# Mutating a minibinder against a DUF362 protein

The target is a bacterial DUF362 domain-containing protein.

Target sequence: MNYHPITRRESIKKLLRISGGLALTGAMTWPFQKTISAWAGSTNKKFIVEGIGQNHEYSVKALAGKVFEAAGGIQKFVSKQDVVVIKPNISWARSPDLAATTNPEVLEAVVELCQEAGAKKIRIADHTIHDARRCFAITGAGMVAKKTGADLVYPRSSLMRNMKLRGHRLDVWPVFLPLVEADKVINLPVAKVHSLSGLTLGMKNWIGAVGGRRSALHQDIHLTIVDLAQFFNPTITLIDATRIMVSNGPSGGSRSDVAVSNRLILSDDPVAADAKASGLFNFRPQDIGFIRLGEKWGLGTTEFQKLHQHKVII

Starting binder sequence: MMSRAELWREAFKLLDELEEEAEETGTDFDNPDELYDRRVREVARRFGLDEEEAEYIVENYLE

The two are predicted to dock like this:
């Protein structure tokens, strides 16, 4: 399948230009897209990059940079003048060493890479469970925003918009507007266990991108996760596995729940990213319902070894 | 005595009721920490759990 990195938002913009009566342009763009696809055909295969820090003194920022280099550089995913929204998991007012939330060093590195690509605006958005001001302060996301100039988006009811998800389970649902209005969306989950879903990885991170009643989300959690992952469909996923919570997730609370893993996993296939990450917890991809369902419904592949694989060690 | 599965189902029903109340009053955006603490207290009280046990259930419901 020829996968073009056009977001749902970019597709809408292109449709509007075509509606201006550009039949010749339409014909040109169709053969032109074939020519571009043929030229890029050797590079259309999806990829997965695993970054590994050799020791506990490695630079997380350097590792993130090298991981994106191996994927073809940040400019492959983020264009000049883009509005970029980064979706970390910062749901809990927990310190970063507890691995309940995305490592602020990873978050900072991604913001800086987006700035290097010339993004017009970079926003950090999450519908936190604890109070957002406390979460921003305690997780370090607030300091990242202050250092870099990235915009912290506070969750508010006025930023939730009912939209048709056209999911298997969810039809109309309130979604966090910044994530659908952005030109590019970067999913930046932290890898951790979860009692209901087994794991909290990239596809599950979209639970923090919606409003509405959580009761409806949990009635069939794996189906819900896949519906949301299909709808949000990020530009790219970077799984933070620098520290992973291996017990008592999703919020933990003890350093004894944390293993140092020194890893980052980057992919444009959200199923492959989660499948690779599941091995860090000694799960097979098929052991995790939303990973299995994601593959079944065409969101990606659990056979990440068949993608363009890269490993970066520093 | 309830099984773990029965306990979680009943606790989730209670949390569903509290979620409806919070949505109707808007407290999920105005006072998220108080709402969180109330969820933990109500689960603990209803099912005879200590705070840590109740919080574990609530955390898995919310995230």
């Amino acid at each position: 399948m020829n996968y073009h990195p056009i977001t749902r938002r970019e597709s809408i913009k292109k449709l509007l230009r075509i509606s201006g009566g550009l039949a010749l342009t339409g014909a040109m763009t169709w053969p032109f897209q074939k020519t571009i696809s043929a030229w890029a055909g050797s590079t259309n295969k999806k990829f997965i990059v695993e970054g590994i820090g050799q020791n506990h003194e490695y630079s997380v920022k350097a590792l993130a940079g090298k991981v994106f280099e191996a994927a073809g550089g940040i400019q492959k995913f983020v264009s000049k003048q883009d509005v970029v929204v980064i979706k970390p998991n910062i749901s809990w007012a927990r310190s970063p060493d507890l691995a309940a939330t995305t490592n602020p060093e990873v978050l900072e590195a991604v913001v800086e890479l987006c700035q290097e690509a010339g993004a017009k605006k970079i926003r950090i958005a999450d519908h936190t469970i604890h109070d957002a001001r406390r979460c921003f302060a305690i997780t370090g996301a607030g300091m990242v925003a202050k250092k870099t100039g990235a915009d912290l988006v506070y969750p508010r009811s006025s930023l939730m918009r009912n939209m048709k998800l056209r999911g298997h389970r969810l039809d109309v649902w309130p979604v966090f507007l910044p994530l659908v209005e952005a030109d590019k969306v970067i999913n930046l989950p932290v890898a951790k266990v979860h009692s209901l879903s087994g794991l909290t990885l990239g596809m599950k991170n979209w639970i923090g991108a919606v409003g509405g009643r959580r009761s409806a989300l949990h009635q069939d959690i794996h189906l819900t996760i896949v519906d949301l992952a299909q709808f949000f469909n990020p530009t790219i996923t970077l799984i933070d596995a620098t520290r992973i919570m291996v017990s008592n997730g999703p919020s933990g609370g003890s350093r004894s729940d944390v293993a140092v893993s020194n890893r980052l996993i980057l992919s444009d296939d959200p199923v492959a990213a989660d499948a690779k990450a599941s091995g860090l917890f000694n799960f097979r991809p098929q052991d995790i319902g939303f990973i299995r369902l994601g593959e079944k419904w065409g969101l990606g592949t659990t056979e990440f070894q068949k993608l363009h694989q890269h490993k970066v060690i520093i | 005595m309830m099984s773990r599965a029965e306990l979680w189902r009943e606790a989730f029903k209670l949390l569903d009721e509290l979620e409806e109340e919070a949505e109707e009053t808007g407290t999920d955006f105005d006072n998220p920490d108080e709402l969180y603490d109330r969820r933990v207290r109500e689960v603990a009280r209803r099912f005879g759990l200590d705070e840590e046990e109740a919080e574990y259930i609530v955390e898995n419901y919310l995230e």

Nothing here is measured in a lab: structures and outcomes alike are computed predictions.

## 1. E63->S

The binder's last residue, E63, forms a salt bridge with target K192, hydrogen-bonds to N89 and W92, and lies against W92, I129 and P250. Its backbone bonds to target K204.

With serine, computed binding goes down, so the starting design remains the incumbent, the best so far. S63 keeps target P250 and K204 and bonds to H194, but loses the other partners, and binder Y36, E59 and N60 each give up some packing. Serine is probably too short to fill the site, and it has no charge to offer K192.

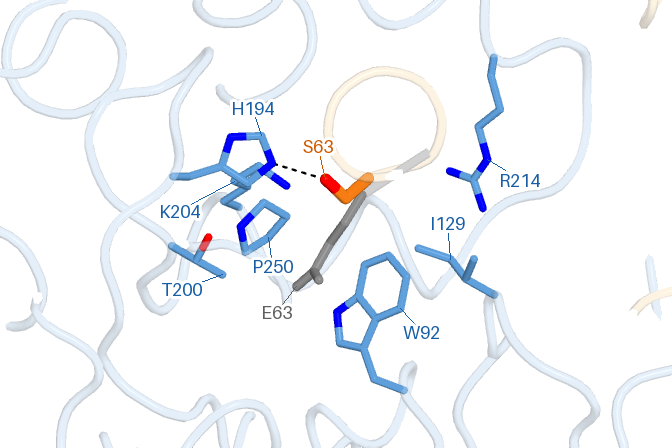
E63->S near target W92, H194, K204 and P250, with the old side chain gray, the new one orange and target residues blue. The close-ups each come from a single predicted structure, whose polar contacts are dashed; the text follows the consensus of the predictions, so the two can differ.

## 2. E63->Q

Glutamine keeps the length of binder E63 but removes the charge that pairs with target K192.

The modelled interface deteriorates severely, and the mutant is dropped. It has no reliable placement on the target, so its contacts cannot be read. Length alone is evidently not enough. Glutamine may fare worse than serine because a full-sized amide is harder to accommodate among groups arranged around a carboxylate.

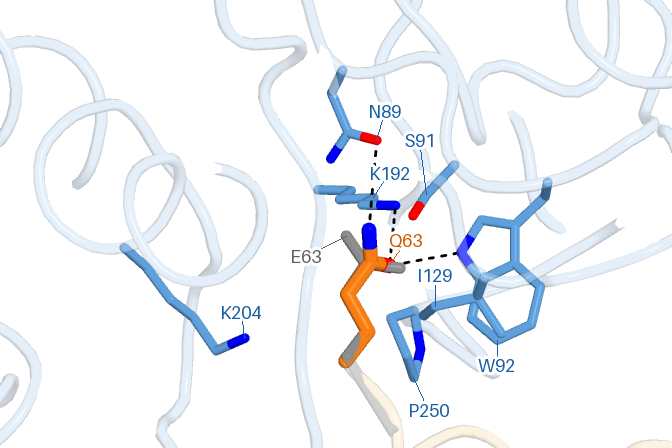
E63->Q among target N89, W92, K192 and K204.

## 3. L62->H

Binder L62, at the end of helix 3, rests against target I129 and R214, and its backbone hydrogen-bonds to R214.

Histidine is predicted to weaken binding greatly, and leucine stays. The mutant's position on the target is uncertain. A plausible explanation is that I129 and the hydrocarbon stretch of R214 suit an aliphatic side chain better than a polar ring.

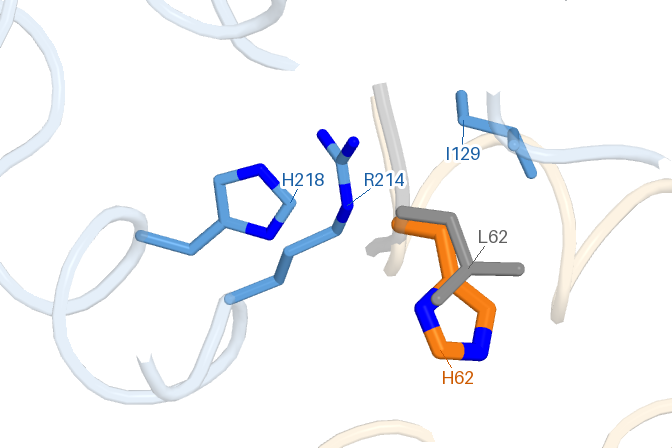
L62->H beside target I129, R214 and H218.

## 4. Y36->S

In binder helix 2, Y36 lies against target W92 and H130. Serine keeps a hydroxyl but removes the ring.

Computed binding falls sharply, leaving the incumbent in place. No dependable bound arrangement emerges. The ring probably supplies a broad surface for these aromatic target residues, which serine cannot replace.

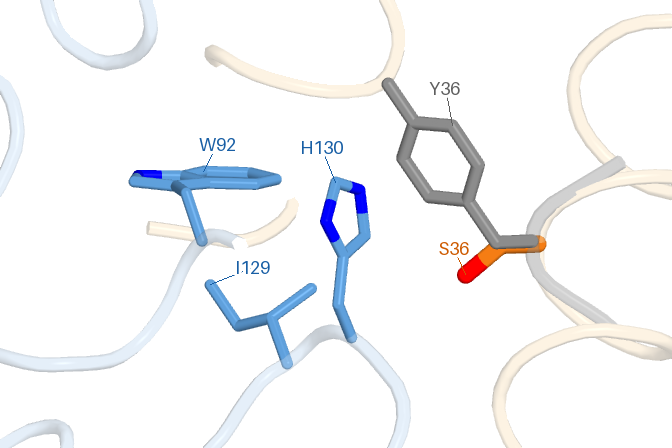
Y36->S next to target W92, I129 and H130.

## 5. D33->E

Binder D33, also in helix 2, forms a salt bridge with target R134. It touches target D131 and bonds to its backbone, although both residues are negative.

Lengthening the acid makes the modelled interface deteriorate, so aspartate is retained. The new contacts are too uncertain to describe. The extra methylene may push the carboxylate out of a position that balances favorable bonds against repulsion from D131.

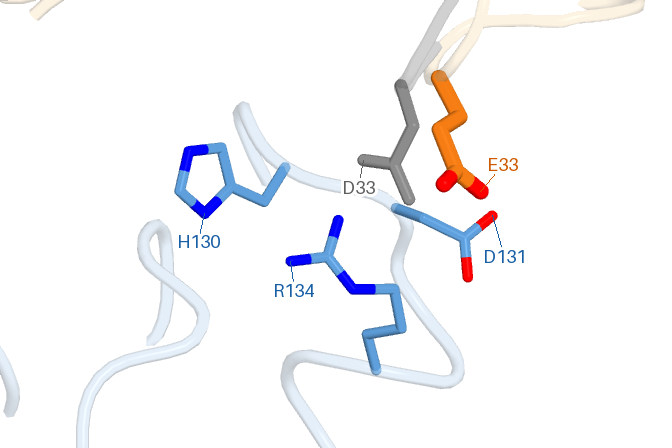
D33->E with target H130, D131 and R134.

## 6. F29->W

From a binder loop, F29 sits on a patch formed by target H127, P155, R156, S157 and M160.

Computed binding goes up with tryptophan, and this mutant becomes the incumbent. W29 touches the same residues, so the gain likely comes from a larger ring covering the patch more fully.

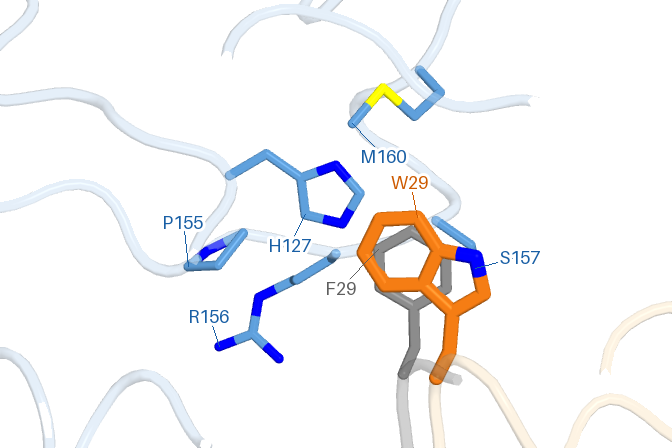
F29->W against target H127, P155, R156, S157 and M160.

## 7. E59->D

Binder E59, in helix 3, forms a salt bridge with target R94, hydrogen-bonds to S251, and contacts W92, P250 and S251.

The shorter acid is predicted to strengthen binding greatly, and D59 joins W29 in the incumbent. It keeps the packing and the S251 bond, while the salt bridge disappears, as does the contact between binder Y36 and target W92. These losses do not explain the gain, though a shorter side chain may let helix 3 settle more comfortably.

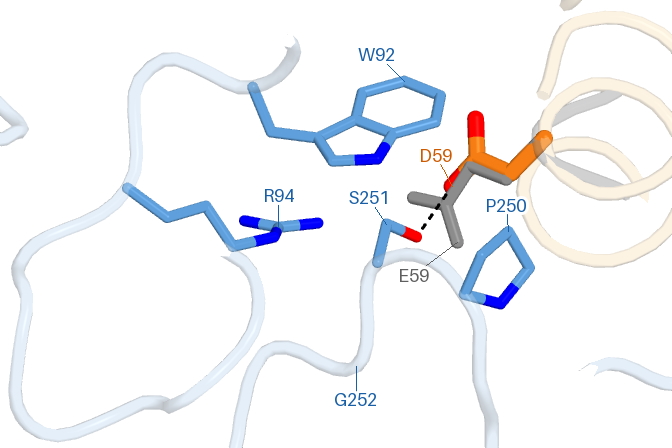
E59->D near target W92, R94, P250 and S251.

## 8. N31->I

Binder N31 lies in the loop just before helix 2 and has no lasting contact with the target.

With isoleucine, computed binding drops steeply, and the mutation is discarded. I31 has no lasting contact either, so the contacts offer no explanation. Asparagine often caps the start of a helix, and losing such a cap could disturb the placement of binder W29, D33 and Y36.

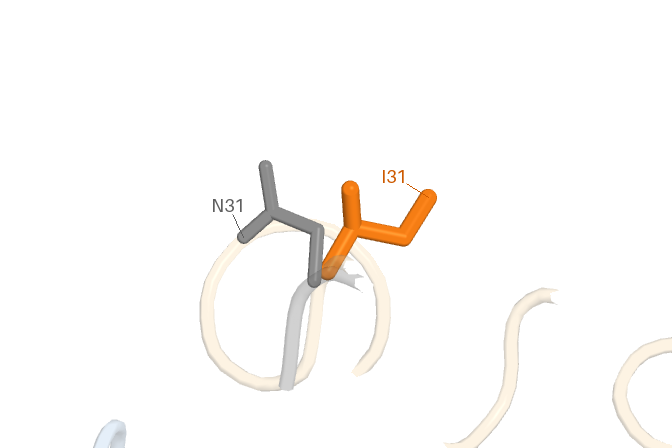
N31->I, with no target residue close enough to be drawn.

## 9. M1->G

The binder's first residue, M1, makes no persistent contact with the target.

Glycine leaves computed binding about where it was, and the incumbent keeps methionine. G1 also stays clear of the target, suggesting that this terminus contributes little.

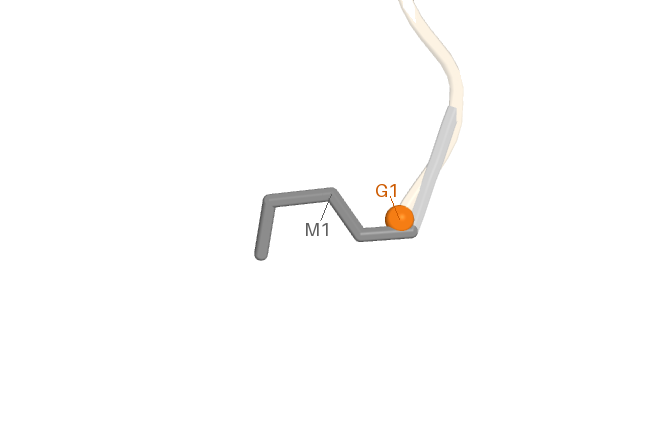
M1->G, with no target residue near enough to appear.

## 10. E20->D

In the incumbent, E20 of binder helix 1 leans on target R213.

The modelled interface is about as good with aspartate, so E20 stays. D20 forms a salt bridge with R213 in place of the packing. Such a pair may yield little net benefit, since both charges also interact well with water.

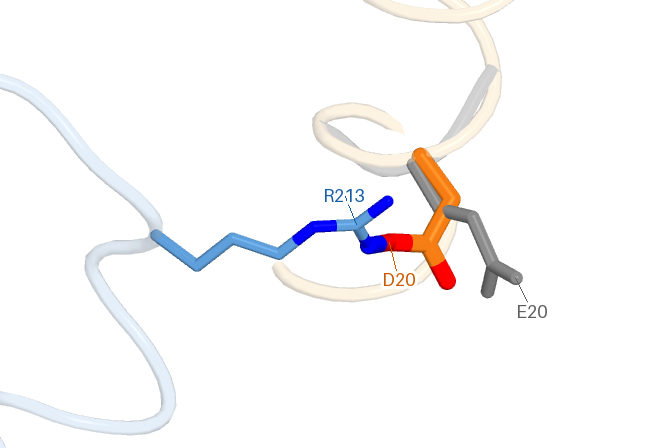
E20->D beside target R213.

## 11. N60->S

Binder N60, in helix 3, hydrogen-bonds to target H194 and to the backbone of S195 and G249, while touching H194, S195 and P250.

Serine is predicted to make little difference to binding and is not adopted. S60 bonds only to target S195, and binder D59 loses contact with target P250. The contacts do not explain why so much can be lost at so little cost.

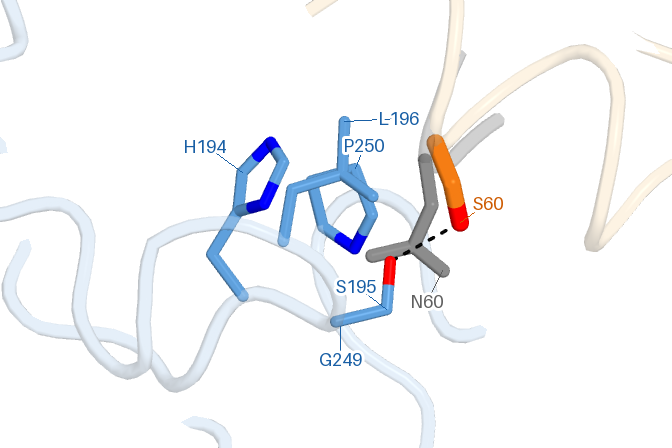
N60->S among target H194, S195, G249 and P250.

## 12. Y36->L

Binder Y36 now rests on target H130. Leucine replaces its ring with a branched hydrophobic group.

Computed binding goes down, and tyrosine is kept. L36 only grazes target W92, I129 and H130. Elsewhere, binder E20 gains a salt bridge to target R213, binder P32 meets target H130, and binder D33's charge is no longer close to that of target D131, yet these shifts do not compensate. Together with the serine mutant, this suggests that the site needs a ring's reach and flat face.

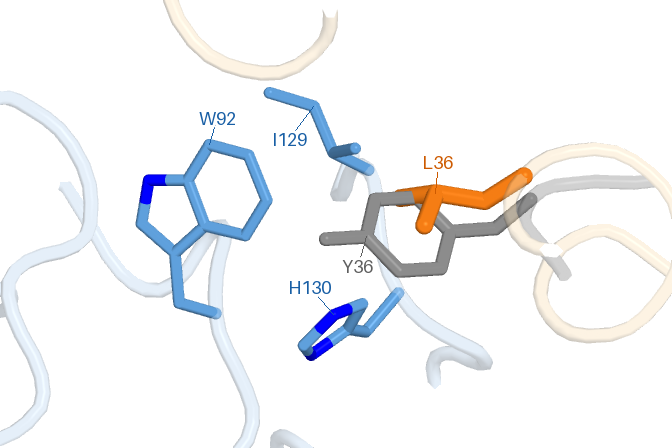
Y36->L next to target W92, I129 and H130.

## 13. L15->I

L15, in binder helix 1, has no consistent target contact. Isoleucine moves its branch point nearer the backbone.

The modelled interface improves, and I15 is carried forward with W29 and D59. I15 itself only brushes target S215. However, binder D16 trades packing on target S215 for hydrogen bonds to S215 and Q219, and binder E19 also bonds to S215, while binder Y61 loses its packing on target R214. The benefit is probably indirect, arising from a small shift in how helix 1 presents its polar residues.

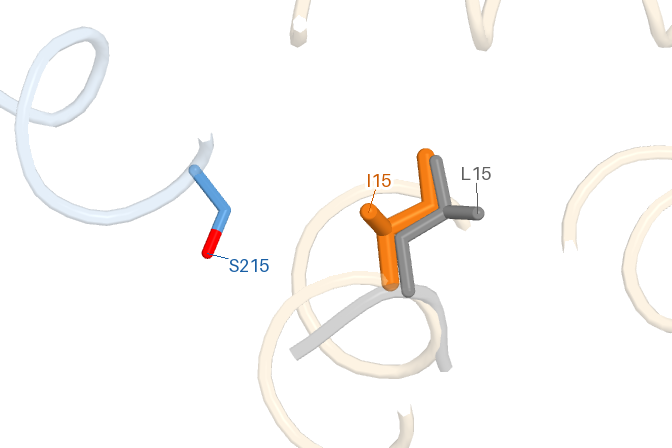
L15->I near target S215.

## 14. Y56->H

Binder Y56, in helix 3, hydrogen-bonds to target S195 and lies against N248.

Computed binding holds roughly steady with histidine, and the incumbent is unchanged. H56 reproduces both interactions, so either polar ring appears adequate.

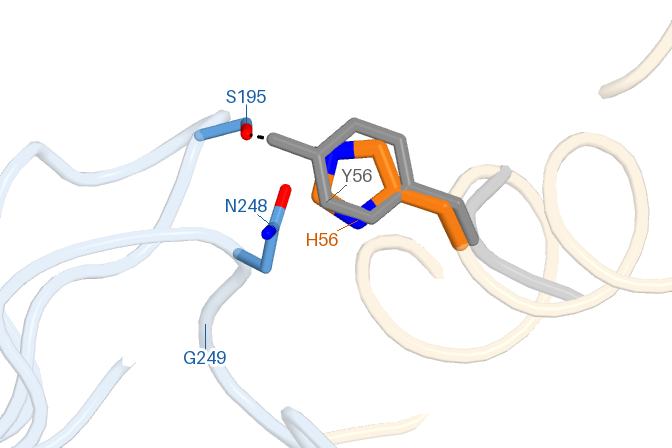
Y56->H with target S195, N248 and G249.

## 15. E63->K

Binder E63 still pairs with target K192 and bonds to N89 and W92, and its backbone now bonds to target H194, K204 and H218. Lysine reverses its charge.

The mutation is predicted to weaken binding severely and is rejected. K63 keeps the backbone bonds and the bond to N89, but loses the salt bridge and the W92 bond and approaches the positive target K87. Binder L62 also loses its backbone bond to target R214, and new packing by binder W8 and Y36 does not make up the difference. Every substitution tried at position 63 removes the side chain's negative charge, which is the likely common problem.

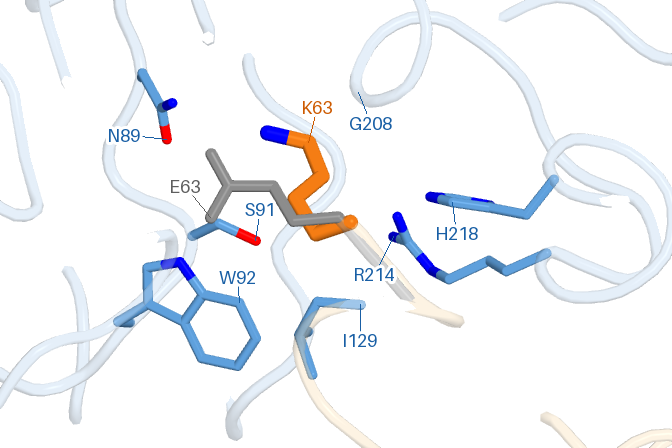
E63->K among target N89, S91, W92, I129 and H218.

## 16. E23->M

Binder E23, in helix 1, lies along target R213 and forms a salt bridge with it.

Methionine produces no appreciable change in computed binding, so E23 remains. M23 contacts target G212 and R213, binder D16 picks up a salt bridge to R213, and binder L62 loses its packing on target R214. With another acid available to pair with R213, the gains and losses may simply cancel.

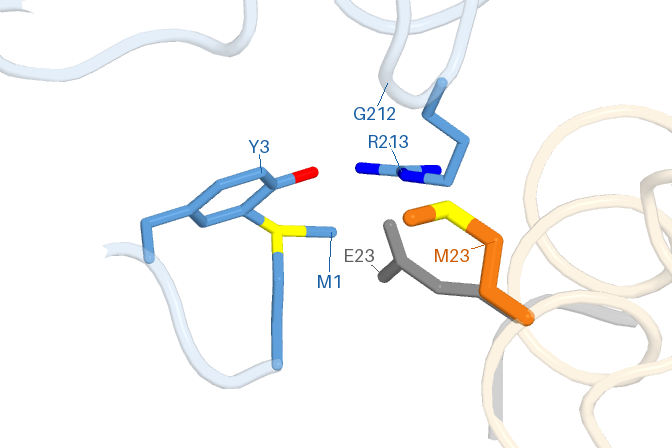
E23->M near target M1, Y3, G212 and R213.

## 17. W29->H

Binder W29 covers target H127, P155, R156, S157 and M160. Histidine offers a smaller, more polar ring.

The modelled interface deteriorates, and tryptophan stays. H29 touches only S157, and binder Y56 loses its hydrogen bond to target S195. Tryptophan outperforms both phenylalanine and histidine, consistent with a patch that rewards ring area.

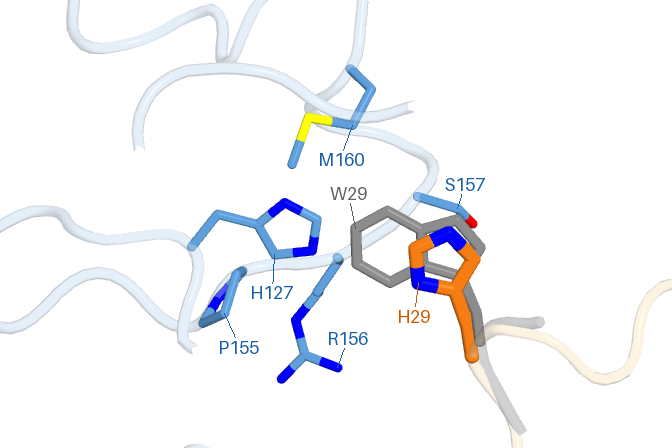
W29->H beside target H127, P155, R156, S157 and M160.

## The final design and what the target wants

The best design overall carries L15->I, F29->W and E59->D. Its computed binding is far above that of the starting design, and its interface is predicted with confidence.

Final binder sequence: MMSRAELWREAFKLIDELEEEAEETGTDWDNPDELYDRRVREVARRFGLDEEEAEYIVDNYLE

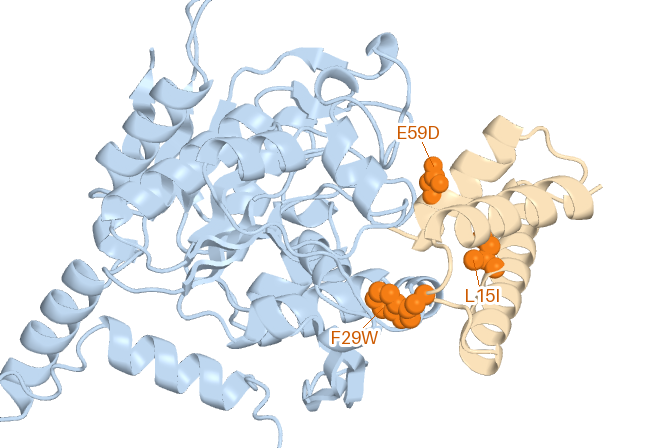
The whole final complex, with the target pale blue, the binder pale orange, and the changed side chains I15, W29 and D59 as orange spheres.

At the binder's C-terminal end, the predictions favor glutamate at 63, facing target K192, N89 and W92, and leucine at 62, against target I129 and R214. At 59, beside target P250 and S251, they strongly favor aspartate over glutamate, even at the cost of a salt bridge.

In the middle of the binder, they favor large aromatic side chains: tryptophan at 29 on the patch around target P155 and M160, and tyrosine at 36, which touches both target W92 and H130 in the final design. Aspartate is preferred to glutamate at 33, next to target D131 and R134.

Supporting positions also matter to the modelled interface. Isoleucine at binder position 15 seems to help its neighbors bond to target S215 and Q219, and asparagine at 31 may hold the loop in shape. Binder positions 1, 20, 23, 56 and 60 each tolerate the one substitution tried.

The predictions argue against removing or reversing the charge at 63, placing a polar ring at 62, shrinking the side chains at 29 or 36, lengthening the acids at 33 or 59, and putting a branched hydrophobic residue at 31.